Mutating a minibinder against precorrin-2 dehydrogenase

The starting design is a 63-residue minibinder that lays its β-strands against a largely helical patch of bacterial precorrin-2 dehydrogenase.

Target sequence: MPYCPIFLDLKHQNVVVVGGGEVAERKIKNLLIYGCTIYISSPHLTPHLQHLVATKKIHHIPYESLDTYMDDTFMVIAATDDTEVNSKIASRAKKHGLLINTVDQPKDCNFIMPSVVKRGNLQIAISTAGKSPALAKKIRKNLEGSFPSEYDSFVELLGIIRTKLLSLDQPSSKNKIIFQQLVDSNLLEMITHKNWDGVRATLKSILEEHFPIEDTLTQVFKEI

Starting design: GSVEIIYEESSEGVLVIILYTDDNGNKQTLAIMLYRDKDDKLKLWIFYEDKDGNEYEKIFDLD

Here is the predicted structure of the unmutated complex.
């Protein structure tokens, strides 16, 4: 059965991770970039996880407190080296109606962590539903080559201009044409080659007839 | 700039963290842990994070 692909907003959400080894560490580091609050429960932590607890980037909780914390938790990761412990945690999380992932038992999970290509706010998630991790890895590498790091700057540029255009009280059909012109332009290539004069000229050519552009151009070049 | 030092002892070992913030607000972290792993071998973990967020890590076997 395929998984439903969604992007979750974890900002201000509580996440419980049970386990303190290298697998737990890797999952925590991946989750921290999304602004969630992480509670970790394990008798032993890697040095990196102990560093994160000591600097208050994650919070240690006793195992016996898990049910209390689950009442206000969005997501649970069971990442111990004990399959029976992981399965028991999954059963407890399901009783609370929570998102649950275990590192070793797909049947205990109600979501997966896909392979991701990230270029700033551009994200591409790849899943073969566990059928071929090797194919998912190959596709990820191909996409990393097809979407170079300059997509970060290009998406930021597009976002700044979108915010300005939406503020102008214009018909949505007019804005749609302008958005398409920007996407179809050579702006990404110009950013890649640091042709800032070309970027400025292209933006002026597309935007100048619609609004006074100088403040918007200043913001764009400050951000890219 | 400013320096904050965190020192913790536990049954697992000794952790020292040095947090440096320069005059522009850029942060750097040096963390060191002397500990025994699950095989009771003495280890030294050294971790550095530069102002751009790049992480450097090394574990030394001391036994």
């Amino acid at each position: 059965m395929p998984y439903c692909p969604i992007f979750l907003d974890l900002k201000h959400q509580n996440v419980v991770v049970v386990g303190g080894g290298e697998v737990a560490e890797r999952k925590i580091k991946n989750l921290l970039i999304y602004g969630c609050t992480i509670y970790i429960s394990s008798p032993h932590l890697t040095p990196h996880l102990q560093h994160l607890v000591a600097t208050k980037k994650i919070h240690h909780i006793p195992y016996e407190s898990l049910d209390t914390y689950m009442d206000d938790t969005f997501m649970v990761i069971a990442a111990t080296d004990d399959t029976e412990v992981n399965s028991k945690i999954a059963s407890r999380a399901k009783k609370h109606g929570l998102l649950i992932n275990t590192v070793d038992q797909p049947k205990d999970c109600n979501f997966i962590m896909p392979s991701v290509v990230k270029r700033g706010n551009l994200q591409i998630a790849i899943s073969t539903a566990g059928k071929s991790p090797a194919l998912a890895k190959k596709i990820r590498k191909n996409l990393e080559g097809s979407f170079p790091s300059e997509y970060d700057s290009f998406v930021e540029l597009l976002g700044i201009i979108r915010t300005k255009l939406l503020s102008l009280d214009q018909p949505s059909s007019k804005n749609k044409i302008i958005f398409q012109q920007l996407v179809d332009s050579n702006l990404l290539e110009m950013i890649t080659h640091k042709n800032w004069d070309g970027v400025r000229a292209t933006l002026k050519s597309i935007l100048e007839e619609h609004f006074p552009i100088e403040d918007t151009l200043t913001q764009v070049f400050k951000e890219i | 700039g400013s320096v904050e030092i965190i020192y913790e002892e536990s049954s697992e070992g000794v952790l020292v963290i040095i947090l440096y913030t320069d005059d522009n607000g850029n942060k750097q972290t040096l963390a060191i842990m002397l500990y025994r792993d699950k095989d009771d071998k003495l280890k030294l973990w050294i971790f550095y994070e530069d102002k751009d967020g790049n992480e450097y890590e090394k574990i030394f076997d001391l036994d």

The binder's Ile17, Ala31, Trp45 and Phe47 gather around target His51, while its Met33 and Tyr35 rest on target Pro47. At the edges, binder Glu12 reaches target His44 and Gln50, and binder Glu55 pairs with target Lys29. All structures and binding changes here come from a computer model's assessment of each variant, not from measurement. Each candidate is built on and compared with the working design, the best so far.

1. Problem: Binder Ala31 in strand 3 touches target His51, and binder Phe47 in strand 4 touches target His48 and His51. Is A31V+F47M predicted to be a stronger binder or a weaker one? Solution: A far weaker one, with no reliable placement on the target. Valine may crowd the histidine, or flexible methionine may replace the ring poorly.

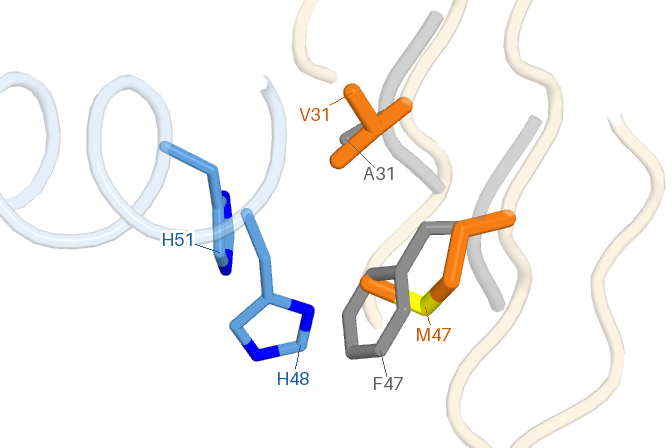
A31V+F47M laid onto the earlier pose by target His48 and His51, with old side chains gray, new ones orange and target residues blue. Here and below, any dashes link polar atoms that lie close in one sampled model; the text counts only contacts that most of the models share.

2. Problem: The binder's loop residue Glu12 hydrogen-bonds to target His44 and Gln50. Could E12A cost some modelled grip? Solution: No, the grip stays about as before, and the mutation is not kept. Ala12 only grazes target Gln50, but binder Lys38 gains a salt bridge to target Asp81, which may compensate.

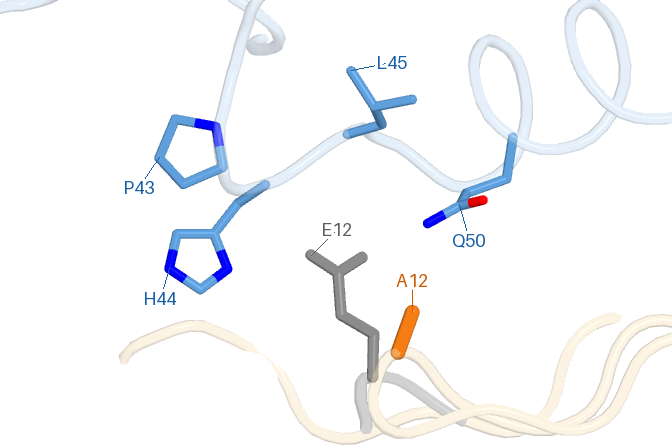
E12A beside target Pro43, His44, Leu45 and Gln50.

3. Problem: Binder Glu8 in strand 1 rests on target Ala54, binder Leu19 in strand 2 has no steady partner, and binder Phe47 meets target His48 and His51. Does E8K+L19Y+F47Y leave predicted binding better or worse? Solution: Worse. Lys8 and Tyr19 only brush the target, Tyr47 keeps the histidine contacts, and binder Glu57 gains bonds to target Lys29 and His48. These contacts do not explain the decline.

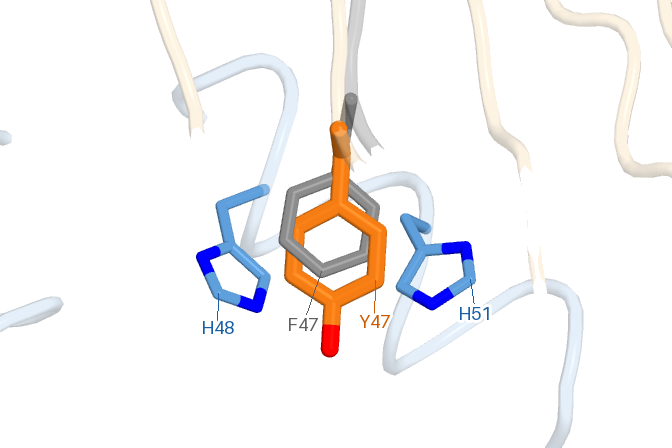
F47Y beside target His48 and His51.

4. Problem: Binder Thr29 in strand 3 lightly touches target His51. Could T29E weaken the predicted interaction? Solution: Yes, severely; the model finds no convincing complex. Perhaps a longer, charged side chain fits badly so near the packing around that histidine.

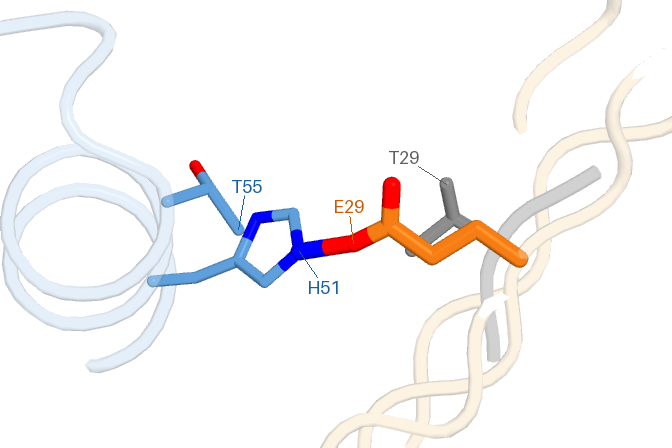
T29E beside target His51 and Thr55.

5. Problem: Binder Ile17 in strand 2 covers target His51 and Thr55, binder Met33 in strand 3 covers target Pro47 and Gln50, and binder Glu55 in strand 5 pairs with target Lys29. Hypothetically, would I17Q+M33Y+E55Y make computed binding worse or better? Solution: Much worse, with no dependable pose. Altered packing and the removed charge are both plausible causes.

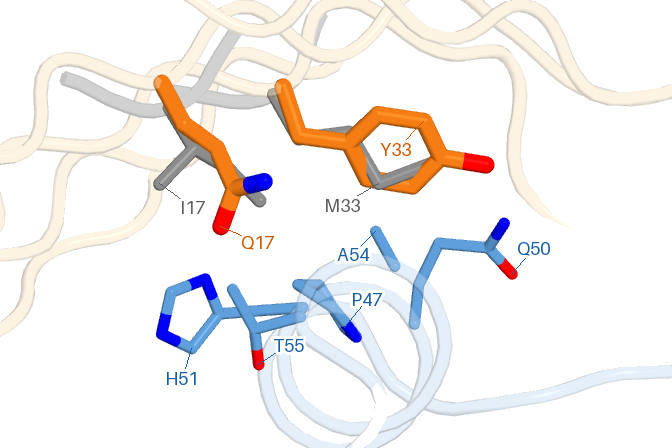
I17Q and M33Y among target Pro47, Gln50, His51, Ala54 and Thr55.

6. Problem: Binder Glu8 touches target Ala54, binder Leu19 lacks a lasting contact, and binder Tyr35 in strand 3 lies on target Pro47. Which describes E8Q+L19Y+Y35S in the model, stronger or weaker binding? Solution: Far weaker, and its position is uncertain. Aromatic rings stack well on proline, so serine may sacrifice useful packing, though it is not tested alone.

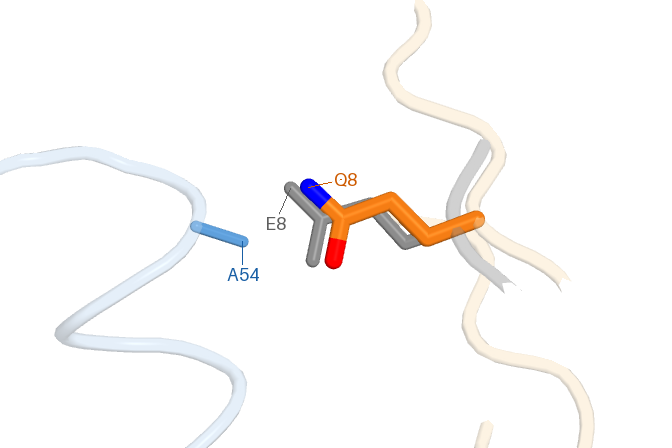
E8Q laid onto the earlier pose near target Ala54.

7. Problem: Binder Phe47 lies against target His48 and His51. Could F47E loosen the predicted grip? Solution: Yes, greatly, and no trustworthy pose remains. Glutamate can pair with histidine, but here it probably puts a charge where nonpolar packing is needed.

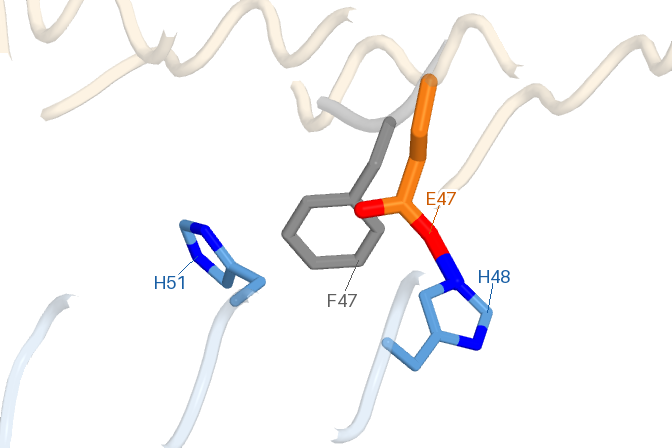
F47E beside target His48 and His51.

8. Problem: Binder Glu12 touches target His44 and hydrogen-bonds to it and to target Gln50. Tell me whether E12Q leaves modelled binding better or worse. Solution: Better, and it becomes the working design. Gln12 keeps those contacts and adds a hydrogen bond to the backbone of target Leu45. The likely reason is that an amide can donate hydrogen bonds, whereas a carboxylate only accepts them.

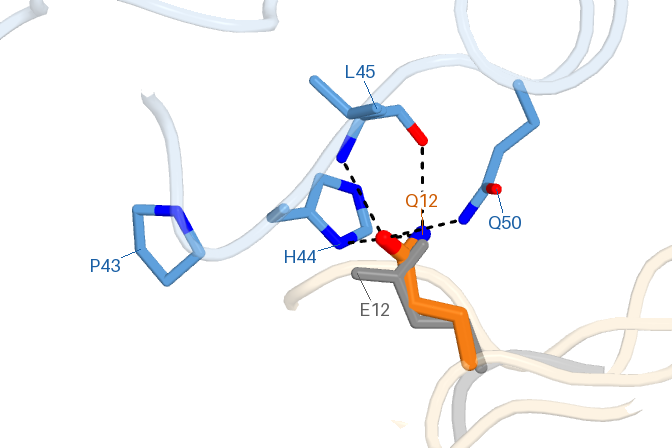
E12Q beside target Pro43, His44, Leu45 and Gln50.

9. Problem: Binder Ser10 in strand 1 grazes target Gln50, and binder Phe47 contacts target His48 and His51. Could S10N+F47L weaken the computed interaction? Solution: Unlikely; it should strengthen it, and both mutations carry forward. Asn10 hydrogen-bonds to target Gln50 and Leu47 still meets both histidines, although binder Glu55 loses its salt bridge. Asparagine's reach may help, but the credit cannot be divided.

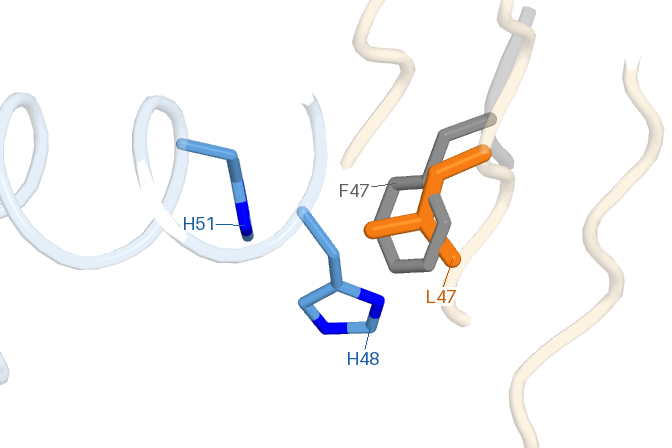
F47L beside target His48 and His51.

10. Problem: Binder Ile17, Trp45 and Leu47 surround target His51, with Trp45, in strand 4, also covering target Pro47 and His48. Would I17S+W45H+L47S be expected to bind worse or better? Solution: Much worse, without a credible docked arrangement. Shrinking all these side chains and making them more polar probably dismantles the nonpolar center.

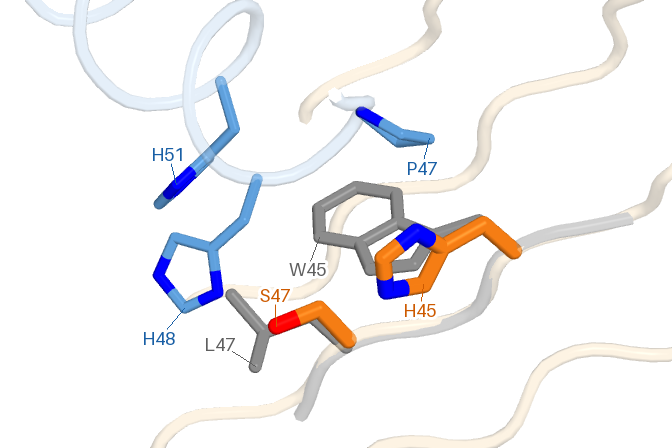
W45H and L47S laid onto the earlier pose by target Pro47, His48 and His51.

11. Problem: Binder Glu8 sits on target Ala54, and binder Ala31 on target His51. Is E8L+A31D a stronger or a weaker binder by prediction? Solution: A far weaker one. Leu8 makes only glancing contacts. Asp31 hydrogen-bonds to target His51, but binder Trp45 and Leu47 lose their hold on that ring, suggesting that the new bond comes at the expense of packing.

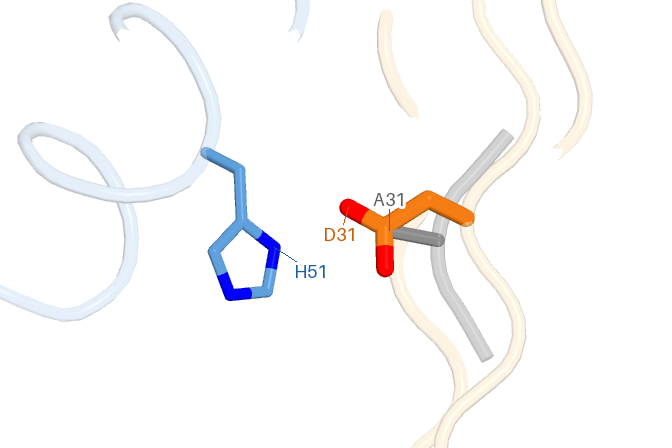
A31D beside target His51.

12. Problem: Binder Glu8 contacts target Ala54, binder Ile17 contacts target His51 and Thr55, and the binder's terminal Asp63 has no steady partner. Could E8V+I17T+D63Q cost some predicted grip? Solution: No, the grip tightens, and this is the new working design. Thr17 hydrogen-bonds to target His51 while still lying against it, Val8 skims target Ala54, and Gln63 stays free. Binder Ile6 now meets target Thr55, and binder Leu15 meets target His51. Threonine may add polarity without spoiling packing, though no candidate isolates it.

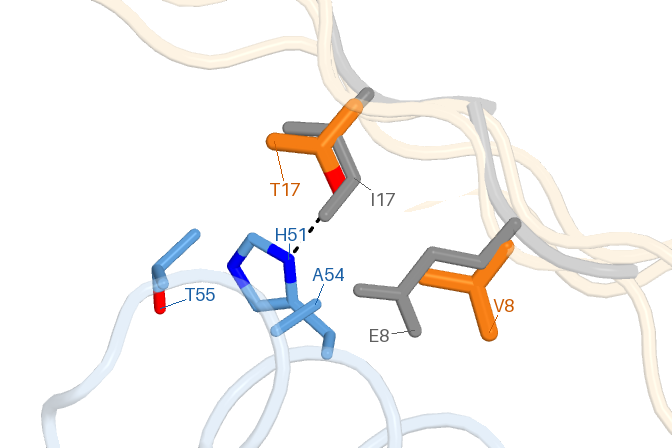
I17T and E8V near target His51, Ala54 and Thr55.

13. Problem: Binder Leu19 has no regular contact, binder Tyr35 rests on target Pro47, and binder Glu55 now just brushes target Lys29 and His48. Does L19F+Y35F+E55K leave computed binding better or worse? Solution: Much worse. Phe19 gains target Thr55, Phe35 stays on the proline, and Lys55 loses touch. A positive charge near target Lys29 may be unwelcome, but the contacts hardly explain so large a fall.

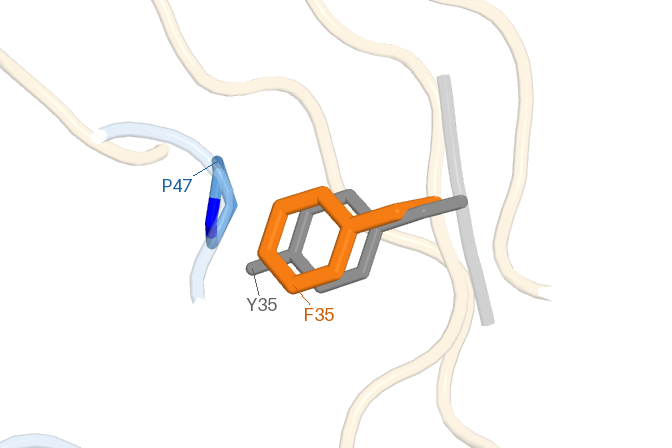
Y35F beside target Pro47.

14. Problem: Binder Tyr35 and Glu55 sit as before. Binder Glu57 in strand 5 lies near target Glu25, salt-bridges target Lys29 and hydrogen-bonds to target His48. Could Y35F+E55R+E57R weaken the modelled interaction? Solution: Yes, sharply. Arg57 pairs with target Glu25 but now faces the like charge of target Lys29, Arg55 only grazes target His48, and binder Leu47 slips off that histidine. Charge reversal may be responsible, yet Y35F, shared with the previous candidate, remains a suspect.

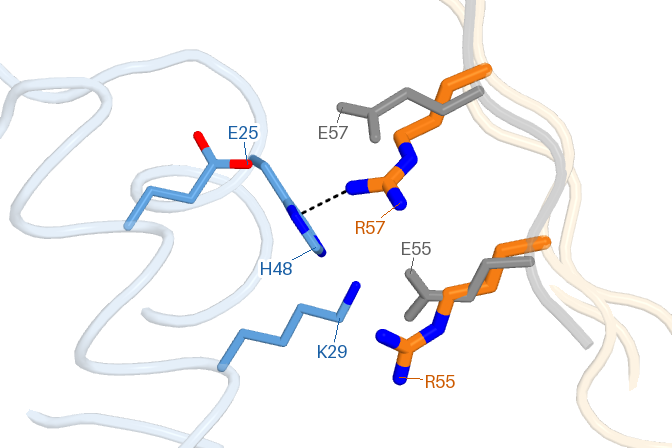
E57R and E55R near target Glu25, Lys29 and His48.

15. Problem: Binder Asn10 hydrogen-bonds to target Gln50, and binder Thr17 to target His51. Hypothetically, would N10L+T17V make predicted binding worse or better? Solution: Worse. Leu10 lies against target Gln50, Val17 touches target Thr55 instead of His51, and binder Gln12 loses its bonds to target Leu45 and Gln50. Similar shapes apparently cannot replace this polar network.

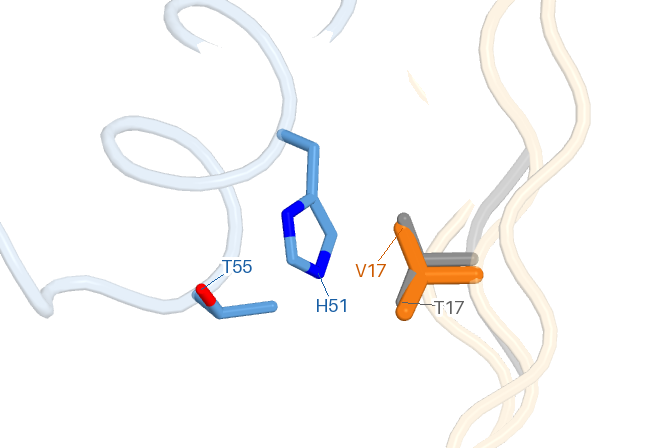
T17V beside target His51 and Thr55.

16. Problem: Binder Leu47 nestles against target His48 and His51. Is the L47I variant modelled as stronger or weaker? Solution: Far weaker, with no well-defined pose. Isoleucine is just as nonpolar but branches nearer the backbone, so shape probably matters here.

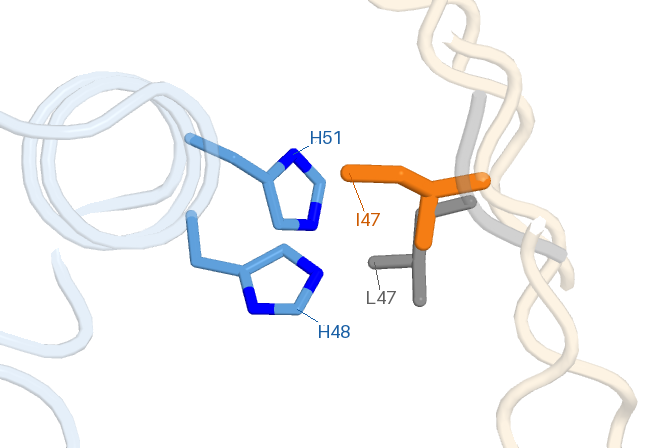
L47I beside target His48 and His51.

17. Problem: With binder Leu47 on those same histidines, could L47K cost some computed grip? Solution: Yes, a great deal. Lys47 keeps target His48 but not His51, and binder Glu57 loses its hydrogen bond to target His48. Together with F47E, this suggests that neither charge suits the position.

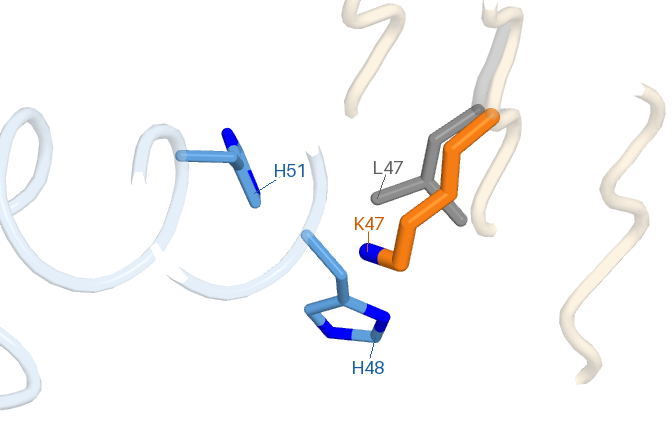
L47K beside target His48 and His51.

18. Problem: Binder Gln12 contacts target His44, Leu45 and Gln50, binder Leu15 in strand 2 covers target Gln50 and His51, and binder Leu19 is unengaged. Tell me whether Q12H+L15Y+L19I leaves predicted binding better or worse. Solution: Worse. His12 holds only target His44, and Ile19 stays unengaged. Tyr15 adds target Ala54 and a hydrogen bond to target His51, but binder Asn10 and Thr17 lose their hydrogen bonds, perhaps displaced by the larger ring.

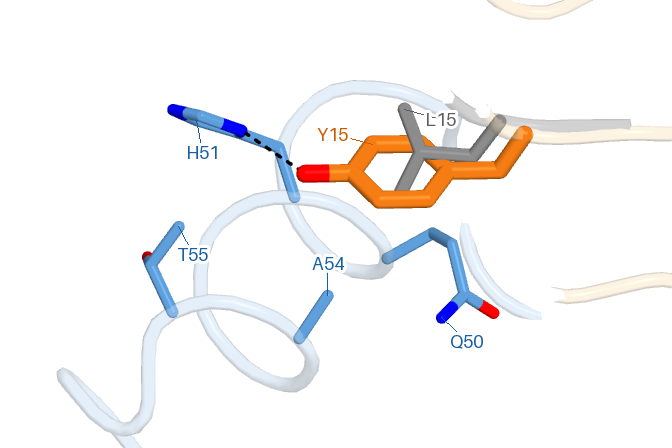
L15Y among target Gln50, His51, Ala54 and Thr55.

The best design overall is candidate 12, carrying E8V+S10N+E12Q+I17T+F47L+D63Q. It is predicted to bind far better than the start, and the model is confident of its interface.

Final design: GSVEIIYVENSQGVLVTILYTDDNGNKQTLAIMLYRDKDDKLKLWILYEDKDGNEYEKIFDLQ

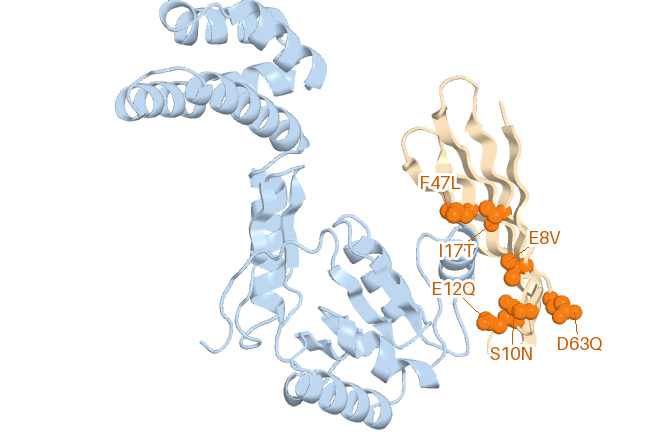
The final complex, with the target pale blue, the binder pale orange and side chains that differ from the start as orange spheres.

The predictions favor a mostly nonpolar center over target Pro47, His48 and His51, formed by binder Leu15, a small Ala31, Met33, aromatic Tyr35 and Trp45, and Leu47, where phenylalanine also serves. Around it they favor neutral hydrogen-bonding groups: binder Gln12 for target His44, Leu45 and Gln50, binder Asn10 for target Gln50, and binder Thr17 for target His51. At the edges, binder Ile6 covers target Ala54 and Thr55, and acidic binder Glu57 engages target Lys29 and His48. The predictions disfavor charge or isoleucine at binder position 47 and glutamate at 29. Less certainly, since these mutations come in groups, they also disfavor larger residues at binder positions 15 and 31, removing the rings at 35 or shrinking them at 45, and positive charges at 55 and 57.